How does an antibody grip a surface that is part loop and part helix, with charged and polar groups lying beside hydrophobic ones? Covering such a site strips away its water, so polar groups need new partners while nonpolar ones need a close fit. The target here is an orphan protein, and the binder is an antibody Fv. Every structure and binding outcome below comes from computation, with nothing measured.

Target sequence: MSYPKIIIYNEEIEIAHQQSDVDCFLYGISEHEQKNVRVLEESGTYHTLLGKACQPLSADELGVYVKHYLANEGQCCLSKIQQLSPQQAFDLLAIN

Starting design: VH: DVQLQESGPSLVKPSQTLSLTCSVTGDSITSNGWSWIRKFPGNRLEYMGFVDGSGGTYYNPSLKSRISITRDTSKNQYYLDLNSVTTEDTATYYCANDIDGYWGQGTLVTVSA VL: DIVLTQSPATLSVTPGNSVSLSCRASQSVSHFLHWYQQKSHESPRLLIKYAKILQSGIPSRFSGSGSGTDFTLSINSVETEDFGMYFCQQSFSDISTFGGGTKLEIK

In silico complex, binder last:
Amino acid sequence: MSYPKIIIYNEEIEIAHQQSDVDCFLYGISEHEQKNVRVLEESGTYHTLLGKACQPLSADELGVYVKHYLANEGQCCLSKIQQLSPQQAFDLLAIN
Amino acid sequence: DVQLQESGPSLVKPSQTLSLTCSVTGDSITSNGWSWIRKFPGNRLEYMGFVDGSGGTYYNPSLKSRISITRDTSKNQYYLDLNSVTTEDTATYYCANDIDGYWGQGTLVTVSA
Amino acid sequence: DIVLTQSPATLSVTPGNSVSLSCRASQSVSHFLHWYQQKSHESPRLLIKYAKILQSGIPSRFSGSGSGTDFTLSINSVETEDFGMYFCQQSFSDISTFGGGTKLEIK
């Protein structure tokens, strides 16, 4: 269990630096729907909240979700982002 | 490993079009942004423009209607055309991958009568 | 255009000493500030991305700090292979800009 990690539900993501960031992201997501949450580790591996391996996002999907997150945070310069590897996503989201 | 290599003429006459090719290996040019950057004598760098993964183009306003960036996804190549060149366009031209910061070797283009 | 001002223009240092190079932006670029090294007859080499992230394969004596408008590249215990030009680049706007560079030379 290491940080940072990327938490994914539907088309929304959050970079979590500690457990409280995960808890905040999960707020308002029913216990039933929490089984659909995916966790992306810095190693590039995907798992469920319970640690079971799950379907990765494609590079296209990860690119779209990261762009959406950055746009909601008010960032610019998103035209260069199309397809992201896990490492590229962590680099883009790893602001202090 | 991503590699970029510029090719094209090293000498161009004033008023002509400067045309360069960037050949990319190790990544698809449809992945993210791919740019042209030039370095003038005296170490000043200028970002000329880029083509995004979907083929959209973005140009430095200082170059306006003189610049065109195109691509051929089947060859994994993208191209620079700079029209109506003058001696002030003499520079080393680089192609670069924007997201990861890899640059080609660079090619010196001299504009001279 | 977002202007990046690098200082000093030239920095003379004895190997083994540490240095700091400055890049200041005319407006905030958030963390979208990158540092490059360019030696004579070579292409630029990315050292630091997004203000603080060390590029893979770059020695740990290089580090970056700052955000917004004021950025610093630090080189701890300069080695002889570190001499050359250093440029900052902002990618906050779609069309990037570069600083004028700092030449690091042997004292």

Numbering runs sequentially along each chain rather than following an antibody scheme. Binder residues are marked VH or VL, and unmarked residues belong to the target. Initially, VH lies mainly against the Ser79–Gln83 loop, while VL meets Gln75, Cys76 and the helix carrying Asp91 and Leu92. Each mutant is built from and compared with the reference, the best design so far.

## Mutant 1

What does VH Tyr58→Asn / VL Ile53→Arg do to the two CDR2 loops? It is predicted to strengthen binding. VH Asn58 gives up the tyrosine's packing on Ser79. However, where VL Ile53 only rested against Asp91, the long, positive arginine forms salt bridges with Glu42 and Asp91, lies along Phe90 and Ala94, and hydrogen-bonds to the Ile95 backbone. That reach plausibly outweighs the loss, though neither mutation is tested alone. This mutant becomes the reference.

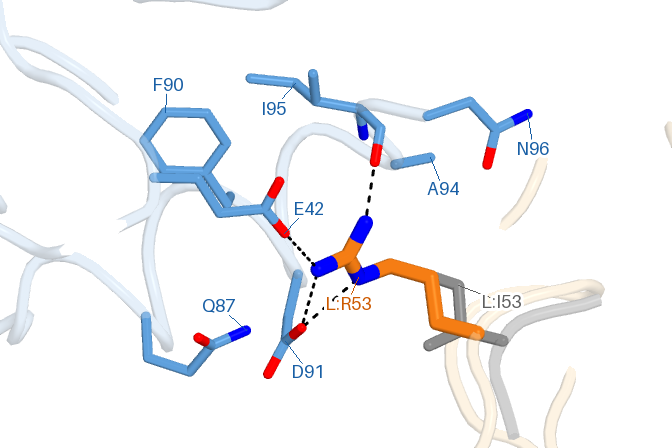
VL Ile53→Arg near Glu42, Asp91 and Ile95, with the old side chain gray, the new one orange and target residues blue. In every panel, a dashed line is a polar contact in that particular model; the text counts only contacts that most of the models share.

## Mutant 2

How does VH Ser54→Glu / VH Asn58→Tyr / VL Phe92→Gly fare? The trio is expected to enhance affinity. The restored VH Tyr58 both packs against Ser79 and hydrogen-bonds to it. In CDR-L3, VL Gly92 replaces a ring's contact with Gln75 by a backbone hydrogen bond, perhaps helped by glycine's flexibility. VH Glu54 loses the serine's hydrogen bonds to Gln82 and only grazes it. The credit cannot be divided, and all three mutations enter the reference.

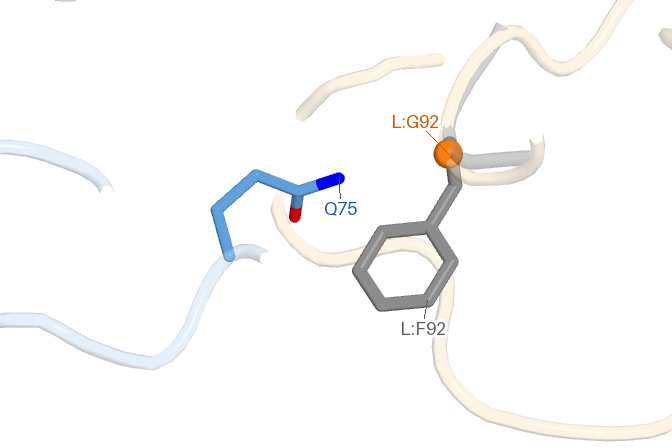
VL Phe92→Gly beside Gln75.

## Mutant 3

What follows from VH Asn32→Val / VH Gly53→Tyr / VL Tyr50→Arg? Predicted binding is greatly reduced, and no reliable complex emerges. Valine lacks the amide with which VH Asn32 hydrogen-bonds to the backbone of Gln82 and Gln83. Tyrosine adds bulk where the VH Gly53 backbone meets Gln82. Arginine might suit Asp91, but it removes the VL Tyr50 ring covering that residue and Leu92. Any of these could be responsible, and the reference stands.

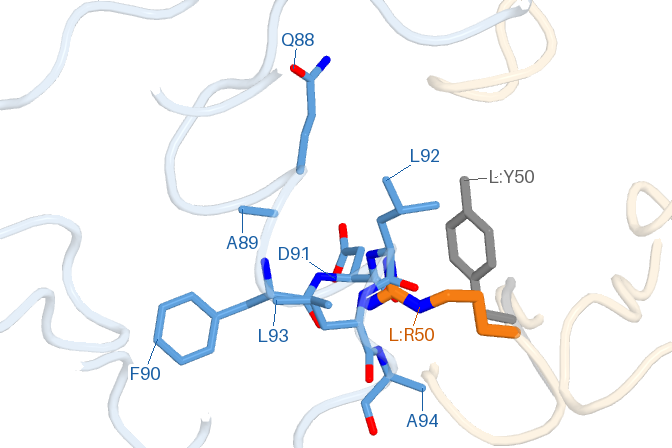
VL Tyr50→Arg laid onto the reference pose, near Asp91 and Leu92.

## Mutant 4

What about VH Gly53→Ala / VL Ala51→Met, which enlarges two small residues? It is predicted to impair binding severely and is set aside. VH Ala53 touches Gln82 but loses glycine's backbone hydrogen bond, suggesting that even a methyl group disturbs this close approach. VL position 51 has no lasting target contact in either form, although nearby VL Arg53 lets go of Ala94 and Ile95. Either mutation could contribute.

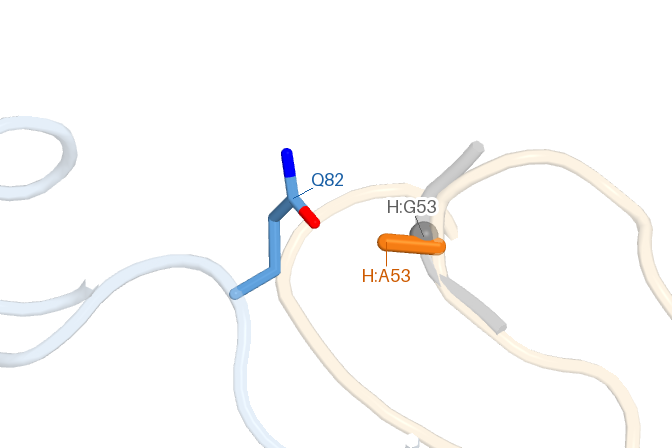
VH Gly53→Ala beside Gln82.

## Mutant 5

How does the interface respond to VH Gly33→Asp / VH Ile99→Leu / VL Gly92→Arg? Affinity is expected to fall sharply, with no dependable binding geometry. Both glycines make backbone hydrogen bonds, VH Gly33 with Lys80 and VL Gly92 with Gln75, and new side chains may obstruct them. Leucine also reshapes the VH Ile99 contact with Ile81, Leu84 and Gln88. The reference is kept.

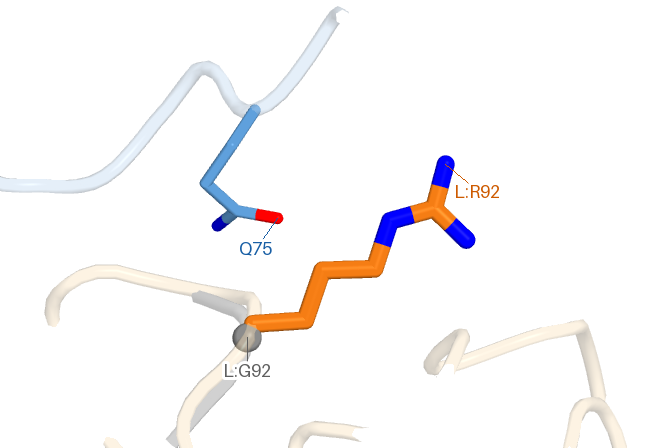
VL Gly92→Arg superimposed on the reference pose, beside Gln75.

## Mutant 6

What happens with VH Ser31→Leu / VH Asp52→Thr / VH Asp98→Glu, one mutation in each heavy-chain CDR? It is predicted to weaken binding greatly and is dropped. The model cannot place the antibody with confidence, so only the old contacts offer clues. VH Ser31 pairs backbones with Gln83, VH Asp52 brushes Ser79 and Gln82, and VH Asp98 sits against Lys80. Glutamate preserves the charge, but its extra carbon may fit poorly.

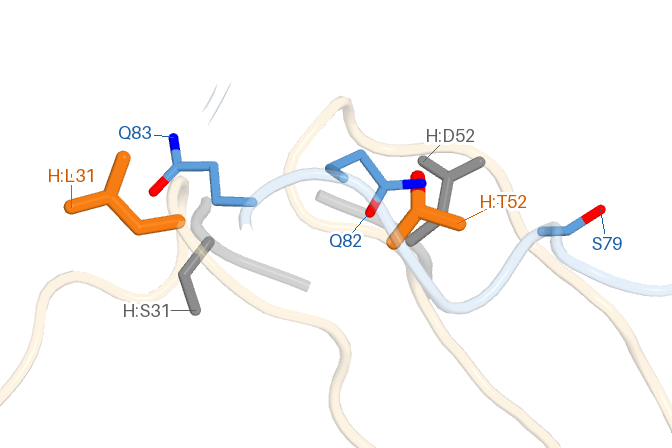
VH Asp52→Thr and VH Ser31→Leu laid onto the reference pose, near Ser79, Gln82 and Gln83.

## Mutant 7

Where does VH Ile99→Ser / VL Arg53→Lys / VL Ser93→Glu lead? Predicted binding drops steeply, and the docking becomes uncertain. Serine removes most of the hydrophobic surface that VH Ile99 offers Ile81 and Leu84. Lysine keeps the charge of VL Arg53 but has fewer hydrogen-bond donors, while VL Glu93 adds an acid at the fringe of Cys77 and Lys80. None is carried forward.

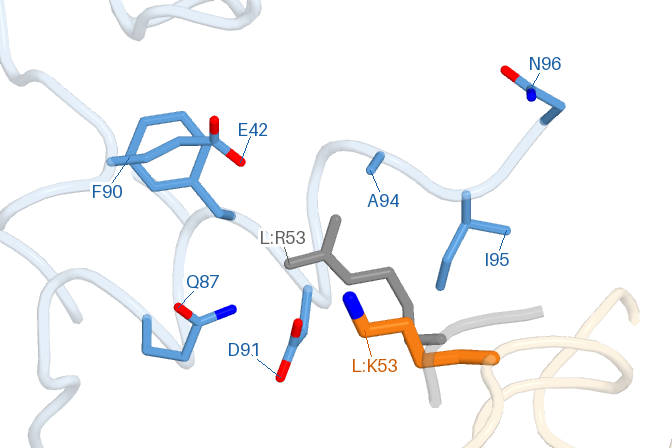
VL Arg53→Lys near Glu42, Asp91 and Ile95.

## Mutant 8

What is the effect of VH Asp98→Thr / VH Ile99→Leu / VL Arg53→Ile? It is expected to reduce affinity markedly, leaving no trustworthy complex. Threonine removes the negative charge beside Lys80, and leucine alters the neighboring hydrophobic contact. VL Ile53 cannot form arginine's salt bridges, but the starting design docks with it, so suspicion leans toward the CDR-H3 pair. The reference holds.

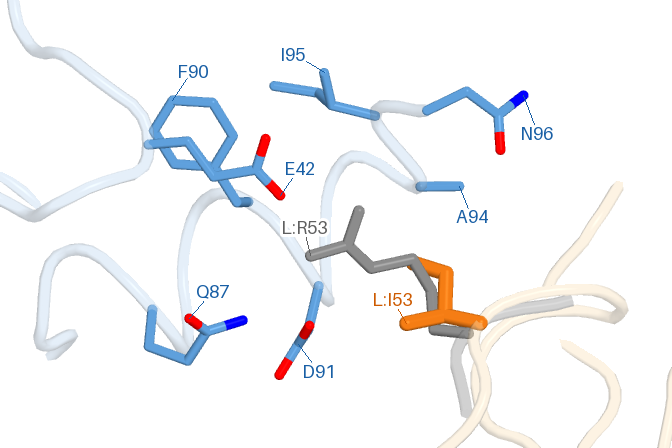
VL Arg53→Ile overlaid on the reference pose, near Glu42 and Asp91.

## Mutant 9

How does CDR-L2 take VL Ala51→Met / VL Arg53→Val? Predicted binding is essentially unchanged, so the reference stays. VL Val53 merely packs on Asp91, and both arginine's salt bridges and that of VL Lys49 disappear. New hydrogen bonds, from VL Lys52 to the Ala94 backbone and VL Asp94 to Ser79, may compensate. Arginine therefore seems dispensable. VL Met51, still away from the target, is tolerated here, which points toward VH Gly53→Ala as the trouble in mutant 4.

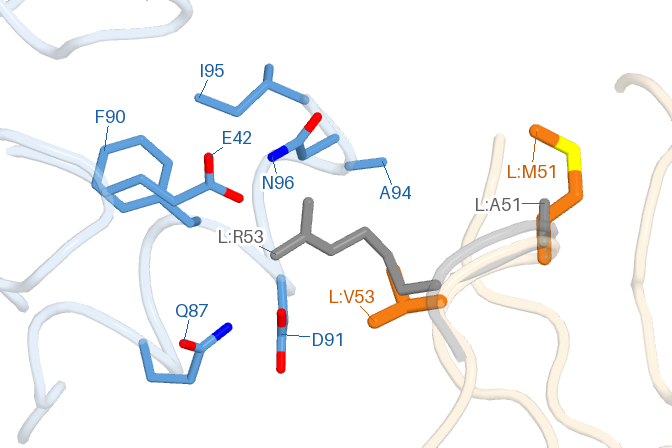
VL Arg53→Val and VL Ala51→Met, with Glu42, Asp91 and Ala94.

## Mutant 10

What comes of VH Gly33→Ile / VH Asp52→Asn / VL Lys49→Ile? The combination is predicted to impair binding badly, yields no credible pose and is discarded. A branched side chain at VH position 33 may crowd the backbone pairing with Lys80. VH Asn52 removes a charge near Ser79 and Gln82, and VL Ile49 abolishes a framework salt bridge to Asp91. Mutant 9 loses that bridge without net harm, making it a weaker suspect.

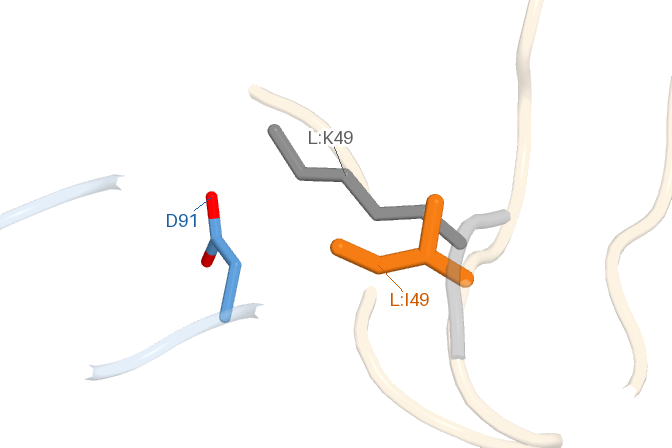
VL Lys49→Ile laid onto the reference pose, beside Asp91.

## Mutant 11

What do three conservative mutations, VH Asp98→Asn / VL Phe32→Tyr / VL Asp94→Glu, do together? They are predicted to weaken binding drastically, and no convincing complex forms. Asparagine neutralizes the acid next to Lys80. Tyrosine adds a hydroxyl where VL Phe32 meets Gln75 and Leu92, and glutamate lengthens VL Asp94, which touches Cys77 and bonds to Lys80 through its backbone. Similar chemistry need not mean similar fit. The reference remains.

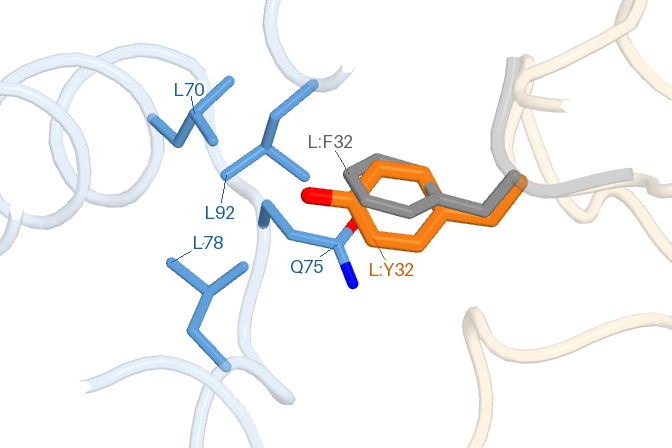
VL Phe32→Tyr superimposed on the reference pose, among Leu70, Gln75, Leu78 and Leu92.

## Mutant 12

How does VL Ala51→Met / VL Arg53→Val / VL Gln55→Asn compare? Predicted binding is improved, and this becomes the reference. VL Val53 again trades arginine's network for simple packing on Asp91, but now VL Lys49 keeps its salt bridge. Only VL Gln55→Asn separates this design from mutant 9, so it appears to make the difference. Neither amide stays in contact with the target, which suggests an indirect effect, perhaps on the seating of CDR-L2.

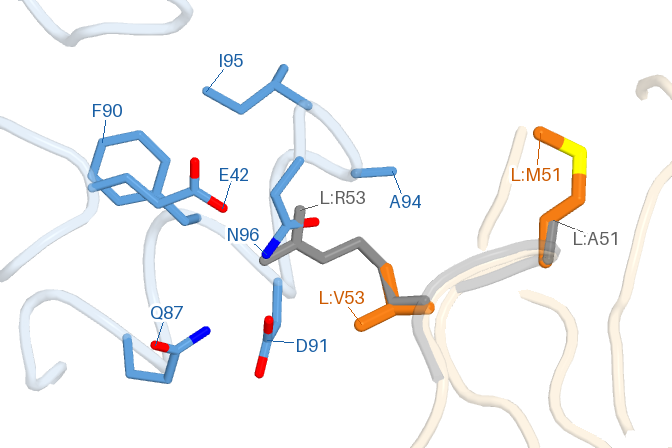
VL Arg53→Val and VL Ala51→Met near Asp91, Ala94 and Ile95.

## Mutant 13

What results from VH Thr30→Val / VH Asp98→Glu / VL His31→Phe? A large loss of affinity is expected, with the binding mode unresolved. Phenylalanine cannot reproduce the hydrogen bond from VL His31 to the Leu92 backbone. Glutamate again lengthens the acid against Lys80, whereas VH Thr30 only skims Gln83 and has little contact to lose. The reference is retained.

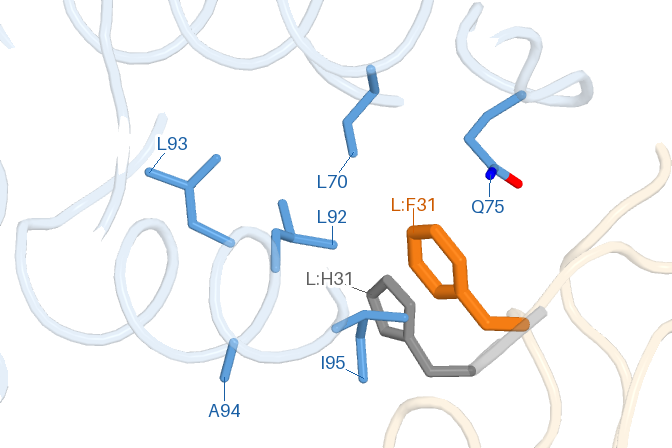
VL His31→Phe near Leu92, Leu93 and Ala94.

## Mutant 14

What if CDR-H2 receives VH Phe50→Met / VH Asp52→Pro / VH Gly53→Gln? Predicted binding is much reduced, and the antibody finds no well-defined position. Methionine replaces the flat ring lying against Ser79 and Lys80. Proline restricts the backbone and glutamine adds bulk, which could both upset the hydrogen bond from VH Gly53 to Gln82. These mutations are left behind.

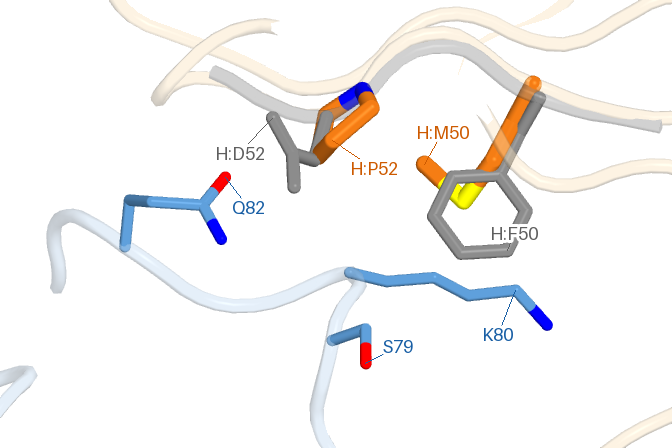
VH Phe50→Met and VH Asp52→Pro overlaid on the reference pose, near Ser79, Lys80 and Gln82.

## Mutant 15

How does VL Phe32→Leu / VL Val53→Lys turn out? It is predicted to impair binding substantially and is not adopted. VL Lys53 adds a salt bridge to Asp91, but VL Leu32 touches only Gln75, whereas phenylalanine also reaches Leu78 and Leu92. VH Ile99 slips off Ile81, and VL Lys52 off Ala94. Lost hydrophobic packing plausibly outweighs the new charge pair, although the lysine is not cleared.

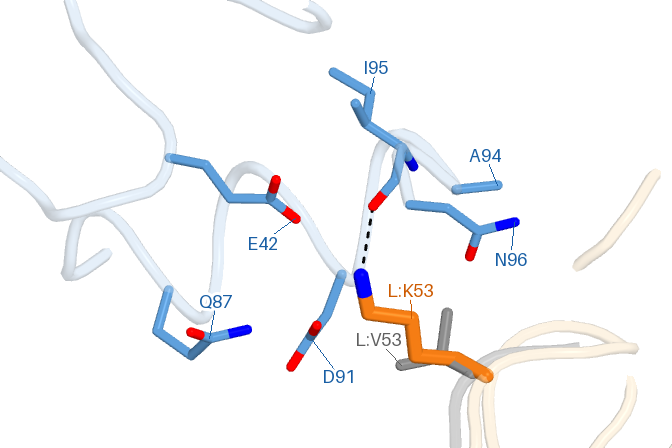
VL Val53→Lys near Glu42, Asp91 and Ala94.

## What this target asks of a binder

Mutant 12 is the best design overall, with a confidently modelled interface and far stronger predicted binding than the start. It carries VH Ser54→Glu and VL Ala51→Met / Ile53→Val / Gln55→Asn / Phe92→Gly.

Final design: VH: DVQLQESGPSLVKPSQTLSLTCSVTGDSITSNGWSWIRKFPGNRLEYMGFVDGEGGTYYNPSLKSRISITRDTSKNQYYLDLNSVTTEDTATYYCANDIDGYWGQGTLVTVSA VL: DIVLTQSPATLSVTPGNSVSLSCRASQSVSHFLHWYQQKSHESPRLLIKYMKVLNSGIPSRFSGSGSGTDFTLSINSVETEDFGMYFCQQSGSDISTFGGGTKLEIK

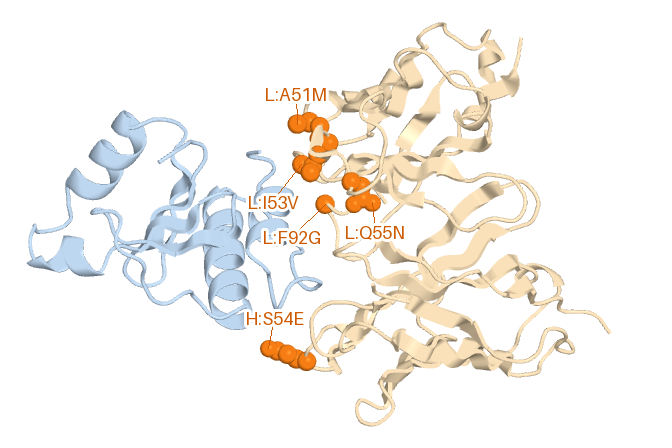
The whole final complex, with the target pale blue, the binder pale orange and side chains that differ from the start as orange spheres.

The predictions favor a close backbone fit along the Ser79–Gln83 loop, using VH Ser31, the amide of VH Asn32, and glycines at VH positions 33 and 53. They favor aromatic VH Tyr47, Phe50 and Tyr58 around Ser79 and Lys80, with short acids at VH Asp98 and VL Asp94. VH Ile99 supplies hydrophobic contact with Ile81, and VH Asp100 a hydrogen bond to Gln88.

On the helical side, they favor the rings of VL Phe32 and Tyr50 against Leu92, VL His31 bonded to its backbone, and positive VL Lys49 beside Asp91. VL position 53 accepts arginine or valine, with valine doing best alongside VL Asn55.

Because mutations come in groups, the warnings are provisional. The predictions argue against enlarging those VH glycines, altering VH Asp98 or Ile99 even conservatively, and giving up aromatic packing for an extra salt bridge.